The starting design is a 71-residue minibinder set against an auto-transporter adhesin head GIN domain-containing protein from Rhodococcus, possibly a single domain of that protein.

Target sequence: MKSAPAHARRKACRTAHDVQTRLATGAKTVILDSPPETTIELRDLPDGLTLRVEGSSRVQITDTTDRPEKRAPAIVITGAAHAQLFGHTRAHAYTTATVDAFDRTRVTAHNRASISAVDHALVLAGESTTVYAYDHAAVHAHDDAQVHATDDTRIVLHGNAHAAAARGVTIFGPARANVTVAAR

Starting design: MFGSVRRPGFYWNFREHMRNIFSNPELYEELVSYFRQNRQVLEKVIKYVQKKYGDDPELMRQVEELVERVR

Predicted complex (target, then binder):
């Protein structure tokens, strides 16, 4: 094991003020590892920023601008962190992170992350992730992802992905038979 | 701890969660405190619940009581 020592990566922000201070100095990478008792609110992060939300941090991220992906910040939610996304925010979720996606946000979920998608959010879910989809959310699921869907959601199933879906949910994809009816 | 508003399945079991919250003062105060610090989330919860359960007067009364306590 030849990776960098753990303490070399401990220059993490603990507060919203810490984040703003790092942004004011022109930092291109910000790591947030804050106490879970306080939710950190971040808004309209700059083009090209990499934000890592780690540990058990709790964050709310709003992006009011629909930017092309290559100009949008790269947001990673990992560890056991929890994020709530608004507007046009895009993020990746890893390990055991939990994400609530609202508005027209987008989440790519990995590992064993858990996502709740509402409004018109879009989730790309793989590995052993879990997604709860509501309203008009859309989910593309593959690998062994598990989806729970209700309302007017649209679900695409690939691989071994499975959906527990209420009547009226639209199911597509090569694994579309892998569905259990839910009374939701 | 399953069923907290801070977990992805909250809306999936909303009726049961509201019943448990209103019967447990510790959970109730935790939820009030959470929403006071997370008003954007409360707005989303109200919007969804009114759409999904707006014709359930007892549930909507509970939601309205909660909103008043959060103010």
């Amino acid at each position: 094991m030849k990776s960098a020592p753990a303490h070399a990566r401990r220059k993490a922000c603990r507060t919203a003020h810490d984040v703003q201070t790092r942004l004011a100095t022109g930092a291109k990478t910000v790591i947030l590892d804050s106490p879970p008792e306080t939710t950190i609110e971040l808004r309209d992060l700059p083009d090209g920023l990499t934000l890592r939300v780690e540990g058990s941090s709790r964050v709310q991220i709003t992006d009011t601008t629909d930017r092309p992906e290559k100009r949008a910040p790269a947001i990673v939610i990992t560890g056991a962190a929890h994020a709530q996304l608004f507007g046009h925010t895009r993020a990746h979720a890893y390990t055991t992170a939990t994400v609530d996606a609202f508005d027209r946000t987008r989440v790519t979920a990995h590992n064993r992350a858990s996502i709740s998608a509402v409004d018109h959010a879009l989730v790309l879910a793989g590995e052993s992730t879990t997604v709860y989809a509501y309203d008009h959310a859309a989910v593309h699921a593959h690998d062994d992802a598990q989806v729970h869907a209700t309302d007017d959601t649209r679900i695409v199933l690939h691989g071994n992905a499975h959906a527990a879906a209420a009547r009226g949910v639209t199911i597509f994809g090569p694994a579309r038979a892998n569905v259990t009816v839910a009374a939701r | 701890m399953f069923g907290s508003v801070r977990r992805p399945g909250f809306y999936w079991n909303f009726r049961e969660h509201m019943r448990n919250i209103f019967s447990n003062p510790e959970l109730y105060e935790e939820l009030v405190s959470y929403f006071r610090q997370n008003r954007q989330v409360l707005e989303k919860v109200i919007k969804y619940v009114q759409k999904k359960y707006g014709d359930d007067p007892e549930l909507m009364r509970q939601v309205e009581e909660l909103v008043e306590r959060v103010r």

The binder lies across the target's strands and adjoining loops. In its N-terminal loop, Arg6 sits by target Arg58, Pro8 rests on target Thr98, Ser114, Ser116 and Tyr132, and Tyr11 and Trp12 meet target Tyr134. Binder Tyr34 and Asn38 hydrogen-bond to target Gln84 and Gln60, respectively. From helix 3, Lys44, Tyr48, Lys51 and Lys52 face the target's acidic loops. All structures and effects on binding come from computer modelling, not from measurement.

## Trial 1: K47V

K47V is predicted to weaken binding sharply. Lys47, in helix 3, only grazes target Asp119, yet the valine variant has no reliable docked position. That marginal contact does not explain the result, although lost positive charge near an acidic surface, or valine's poor fit to helices, may contribute. The starting design remains the running best.

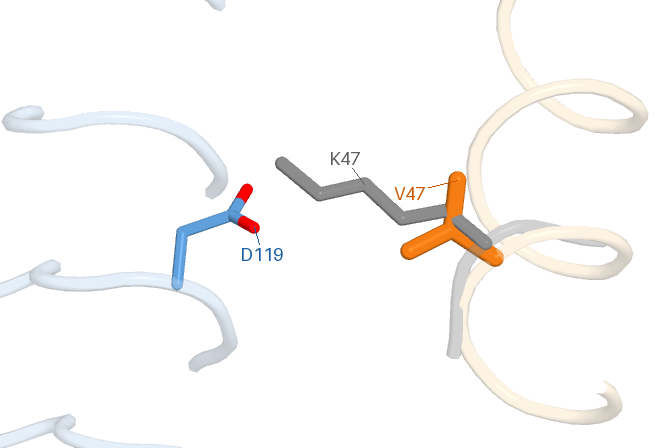
K47V near target Asp119, with the variant laid onto the earlier pose; the old side chain is gray, the new one orange and target residues blue. Each close-up shows one of several predicted models, with close polar atoms joined by dashes; the text counts only contacts that most of the models share.

## Trial 2: W12N+Y34S

With W12N+Y34S, predicted binding is much weaker. Binder Trp12 spreads over a patch that includes target Tyr132, His148, Ala149, Thr150, Ala182 and Arg184, while Tyr34 reaches from helix 2 to target Gln84. Asparagine and serine are smaller and lack rings, and the variant cannot be placed with confidence. Either substitution could be responsible, and neither is kept.

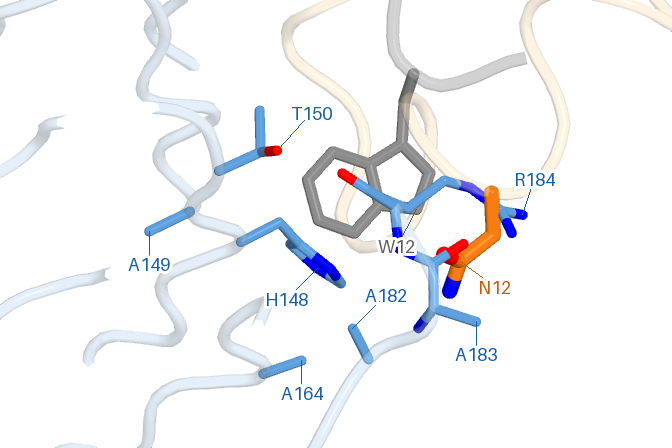
W12N, laid onto the earlier pose, near target His148, Thr150, Ala182 and Arg184.

## Trial 3: Y48K

Y48K is expected to weaken binding greatly. Binder Tyr48 lies against target Tyr134, Asp135 and Asp151 and hydrogen-bonds to Asp151. Lysine might seem suited to these aspartates, but no dependable pose emerges. The site probably needs the ring's packing and its well-placed hydroxyl more than another charge, and tyrosine stays.

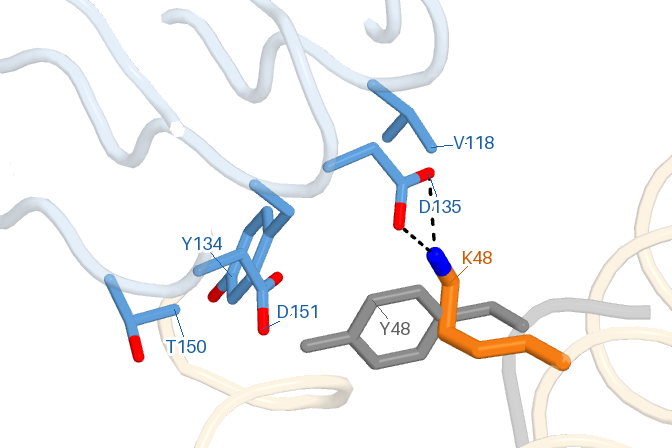
Y48K beside target Tyr134, Asp135 and Asp151.

## Trial 4: R6Y

R6Y is predicted to strengthen binding. Binder Arg6 holds a positive charge close to target Arg58, whereas the neutral tyrosine packs against target Asp100. Relief of repulsion and the new packing may both help. Elsewhere, binder Gln40 gains a hydrogen bond to target Gln60 and Val41 meets target Gln84, though Trp12 loses its packing on target Tyr134. This variant becomes the running best.

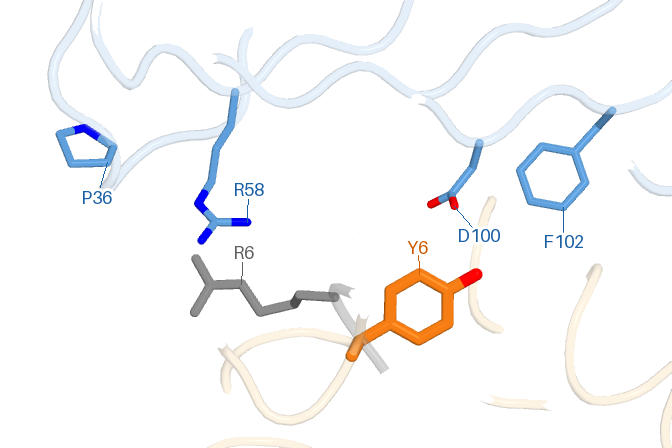
R6Y with target Arg58, Asp100 and Phe102.

## Trial 5: M1Q

M1Q leaves predicted binding essentially unchanged. Neither methionine nor glutamine at the binder's N-terminus makes a lasting contact with the target, which fits the neutral result. The running best keeps Met1.

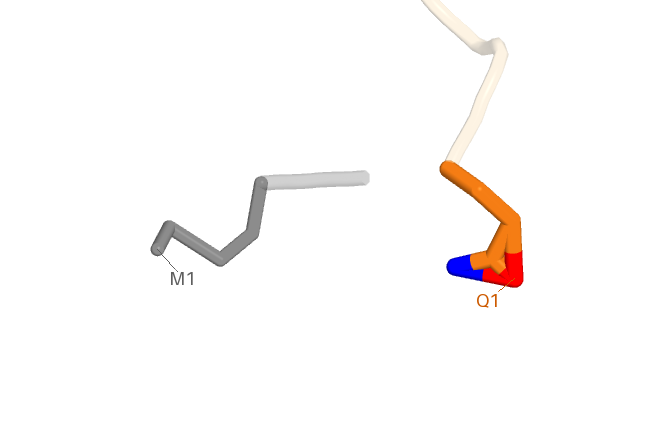
M1Q, with the old binder laid onto the new pose and no target residue close enough to draw.

## Trial 6: W12A

Predicted binding weakens with W12A. Tryptophan covers the target patch around Tyr132, His148 and Arg184, and its backbone hydrogen-bonds to Tyr134 and Arg184. Alanine merely brushes Tyr134, and neighbouring binder Asn13 loses its hydrogen bond to Arg184. The large ring seems both to cover surface and to position the loop, and it is retained.

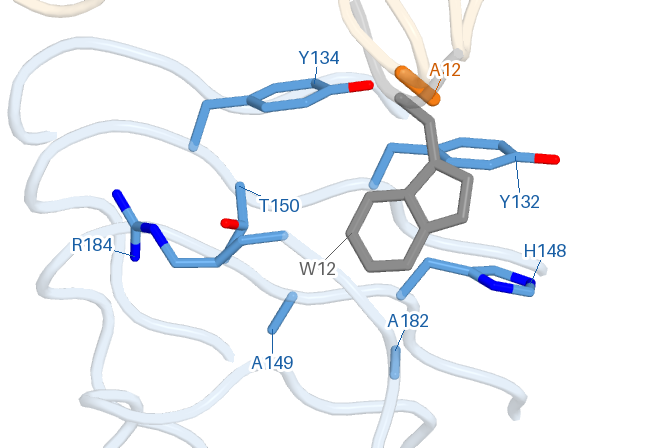
W12A among target Tyr132, Tyr134, His148 and Arg184.

## Trial 7: Y11K+K52R

Y11K+K52R is predicted to weaken binding severely, and its pose is uncertain. Y11K replaces a loop ring that packs on target Tyr134 with a flexible, charged chain. K52R keeps the charge but changes the shape of the group that bonds to target Thr150 and Asp151. Their effects cannot be separated, and both are dropped.

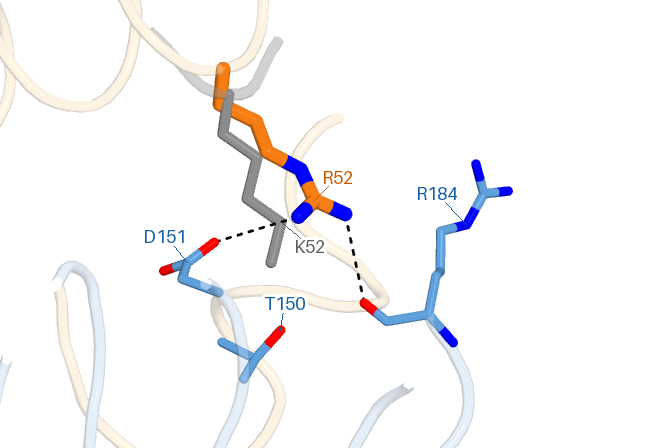
K52R near target Thr150, Asp151 and Arg184.

## Trial 8: K44A

A large loss of predicted binding follows K44A. Binder Lys44 does two jobs: its hydrocarbon stem lies on target Phe86 and Phe102, and its amino group forms salt bridges with target Asp103 and Asp119. Alanine has neither the reach nor the charge, which likely explains why the variant finds no convincing pose. Lys44 stays.

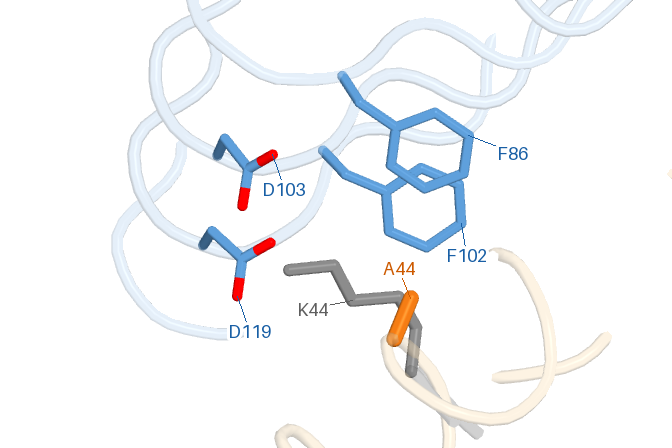
K44A with target Phe86, Phe102, Asp103 and Asp119.

## Trial 9: Y11F

Y11F strengthens predicted binding. Both rings pack on target Tyr134, so the binder's hydroxyl appears dispensable, and removing it may lower the cost of burying the side chain. The contacts themselves show no gain, and binder Tyr6 even loses its packing on target Asp100. Phe11 joins Tyr6 in the running best.

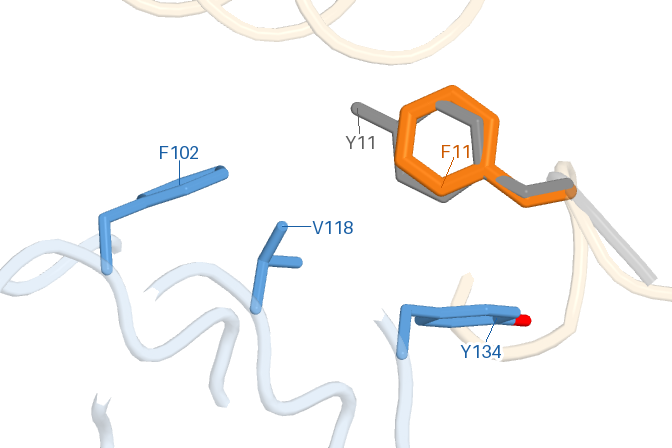
Y11F near target Phe102, Val118 and Tyr134.

## Trial 10: N38R

N38R is predicted to strengthen binding. In the running best, Asn38, in the loop before helix 3, hydrogen-bonds to target Thr39 and Gln60. Arginine gives up the Gln60 bond but keeps the one to Thr39 and also packs against that residue. It comes close to target Arg58 as well, so nearby like charges are not always prohibitive, and the contacts only partly explain the gain. Arg38 is carried forward.

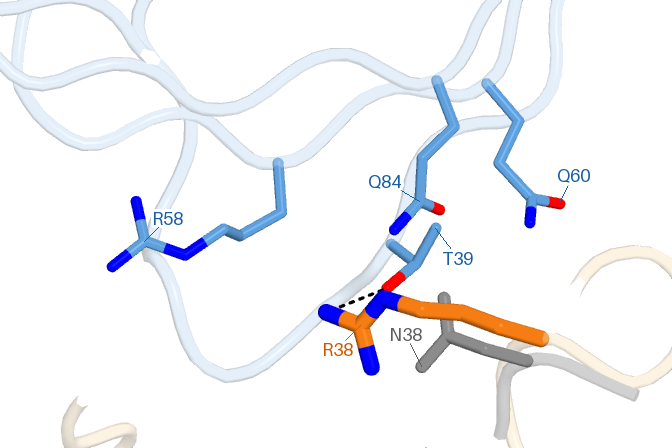
N38R with target Thr39, Arg58, Gln60 and Gln84.

## Trial 11: W12L+Q40L

W12L+Q40L makes no appreciable difference to predicted binding. Of tryptophan's broad footprint, binder Leu12 keeps only the packing on target Tyr132. In helix 3, Leu40 lies on target Phe86 as glutamine did, but offers a wholly nonpolar surface. A loss at position 12 may be offset by a gain at 40, or both may be tolerated. The running best is unchanged.

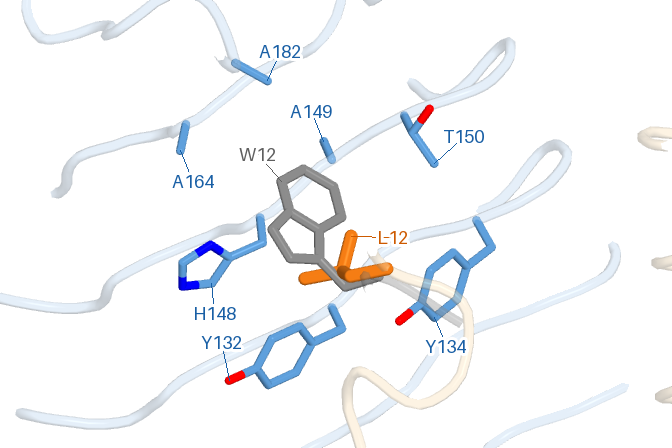
W12L near target Tyr132, Tyr134 and His148.

## Trial 12: F11V+K44M

F11V+K44M is expected to weaken binding considerably, and the binder shifts on the target. Val11 still touches target Tyr134, but with a smaller side chain. Uncharged Met44 packs on target Val118, leaving Phe86 and Phe102 and forfeiting the salt bridges to Asp103 and Asp119. Binder Pro8 and Trp12 also lose their backbone bonds to Tyr134. The result agrees with K44A, although F11V may share the blame, and neither substitution is adopted.

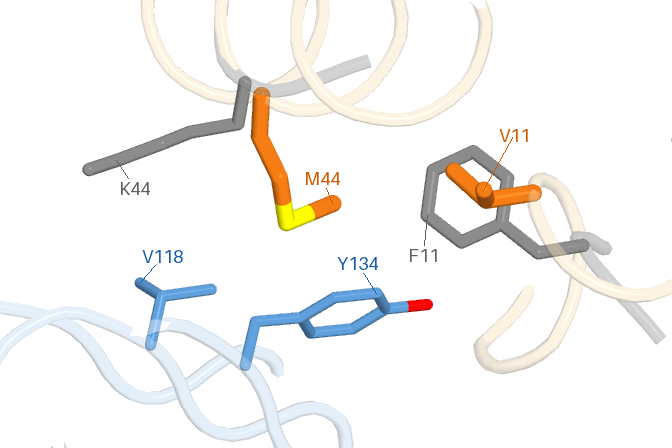
F11V+K44M with target Val118 and Tyr134, the old binder laid onto the new pose.

## Trial 13: M1Q+Q40L

Together, M1Q+Q40L are predicted to strengthen binding. Binder Gln1 again makes no lasting contact, and Leu40 packs on target Phe86. Because M1Q alone was neutral in an earlier design, leucine's better match to the aromatic ring is the likelier cause. If so, Q40L may have masked a cost of W12L in trial 11. Binder Arg38 loses its packing on target Thr39 but keeps the hydrogen bond. Both substitutions enter the running best.

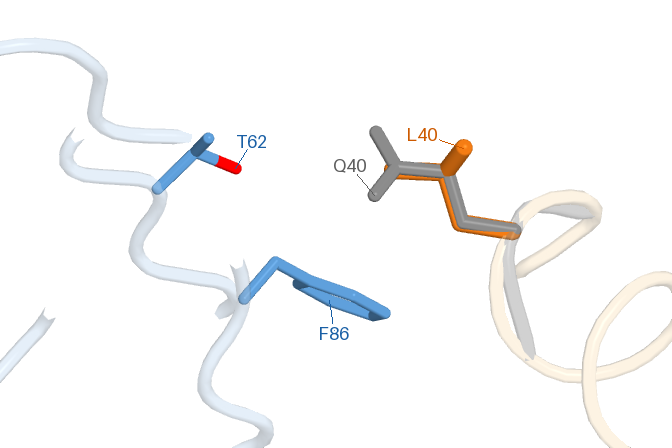
Q40L beside target Thr62 and Phe86.

## Trial 14: K52Y

K52Y weakens predicted binding markedly. Binder Lys52 hydrogen-bonds to target Thr150 and forms a salt bridge with Asp151. Tyrosine instead bonds to target Asp135 and packs on Asp135, Asp151 and Arg184, while binder Trp12 and Asn13 lose their hold on Arg184. The new contacts apparently cannot repay the lost charge pair and the disturbance to the loop, so lysine is kept.

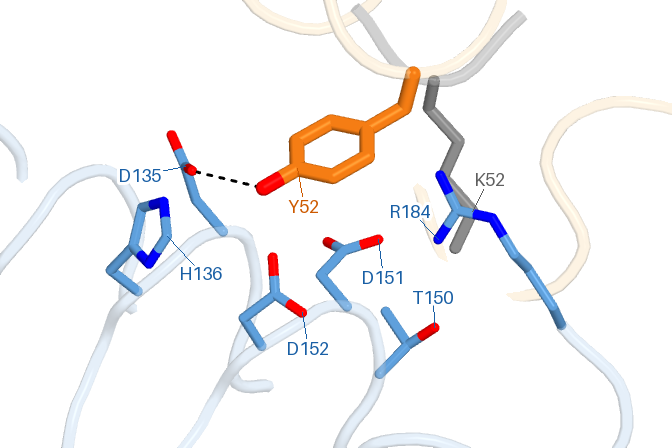
K52Y among target Asp135, Thr150, Asp151 and Arg184.

## Trial 15: W12V

W12V is predicted to weaken binding greatly. Binder Val12 touches only target Tyr132, and the backbone bonds to target Tyr134 and Arg184 disappear, as does the bond from binder Asn13 to Arg184. Leucine kept the same lone contact and fared better, albeit paired with Q40L, and alanine cost less in an earlier design. Size is therefore unlikely to be the whole story, and valine's branching next to the backbone may suit this loop poorly. Trp12 remains.

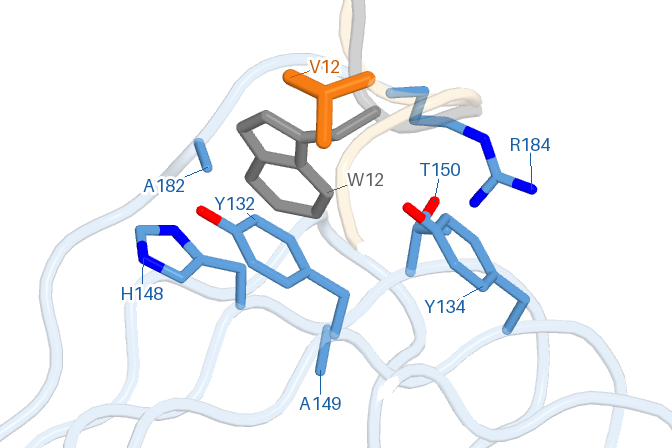
W12V with target Tyr132, Tyr134, His148 and Arg184.

## Trial 16: F2E+Y6A

With F2E+Y6A, predicted binding falls steeply. Binder Phe2 packs on target Pro36, and Tyr6 now only skims target Gln84, Asp100 and Phe102. Neither replacement holds a steady contact, and binder Pro8 slips off target Ile115 and Ser116. The two rings may help seat the loop, but their separate roles are unresolved. Both are retained.

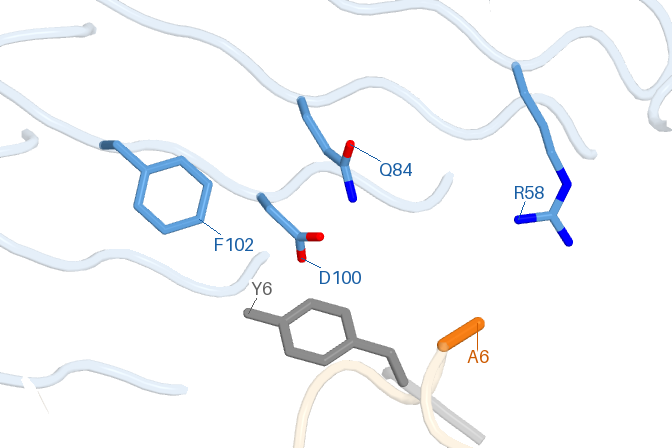
Y6A near target Arg58, Gln84, Asp100 and Phe102.

## What the target wants from a binder

The best design overall comes from trial 13 and carries M1Q+R6Y+Y11F+N38R+Q40L. It is predicted to bind much more strongly than the starting design, with a confidently modelled interface.

Final design: QFGSVYRPGFFWNFREHMRNIFSNPELYEELVSYFRQRRLVLEKVIKYVQKKYGDDPELMRQVEELVERVR

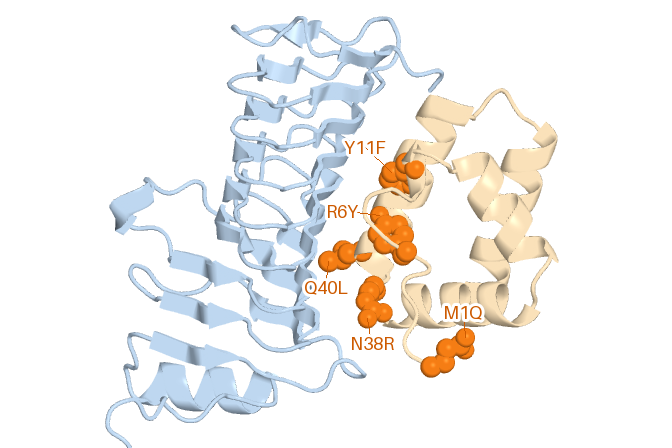
The final complex, with the target pale blue, the binder pale orange and side chains that differ from the start as orange spheres.

In the binder's N-terminal loop, the predictions favor rings: tyrosine over arginine at 6, phenylalanine at 11 against target Tyr134, and tryptophan at 12 across the patch from target Tyr132 to Arg184. Binder Pro8 and Asn13 support this region but were never varied, and Phe2 was changed only in a pair. Arginine is favored at 38, beside target Thr39.

Along helix 3, the predictions favor lysine at 44 and 52 to pair with target aspartates, lysine at 47 despite its slight contact, and tyrosine at 48 to pack and hydrogen-bond at target Asp151. Leucine is probably preferable at 40, against target Phe86. The changes to avoid are removing the charge from these lysines, trading Tyr48 for lysine, and shrinking Trp12 to alanine or valine.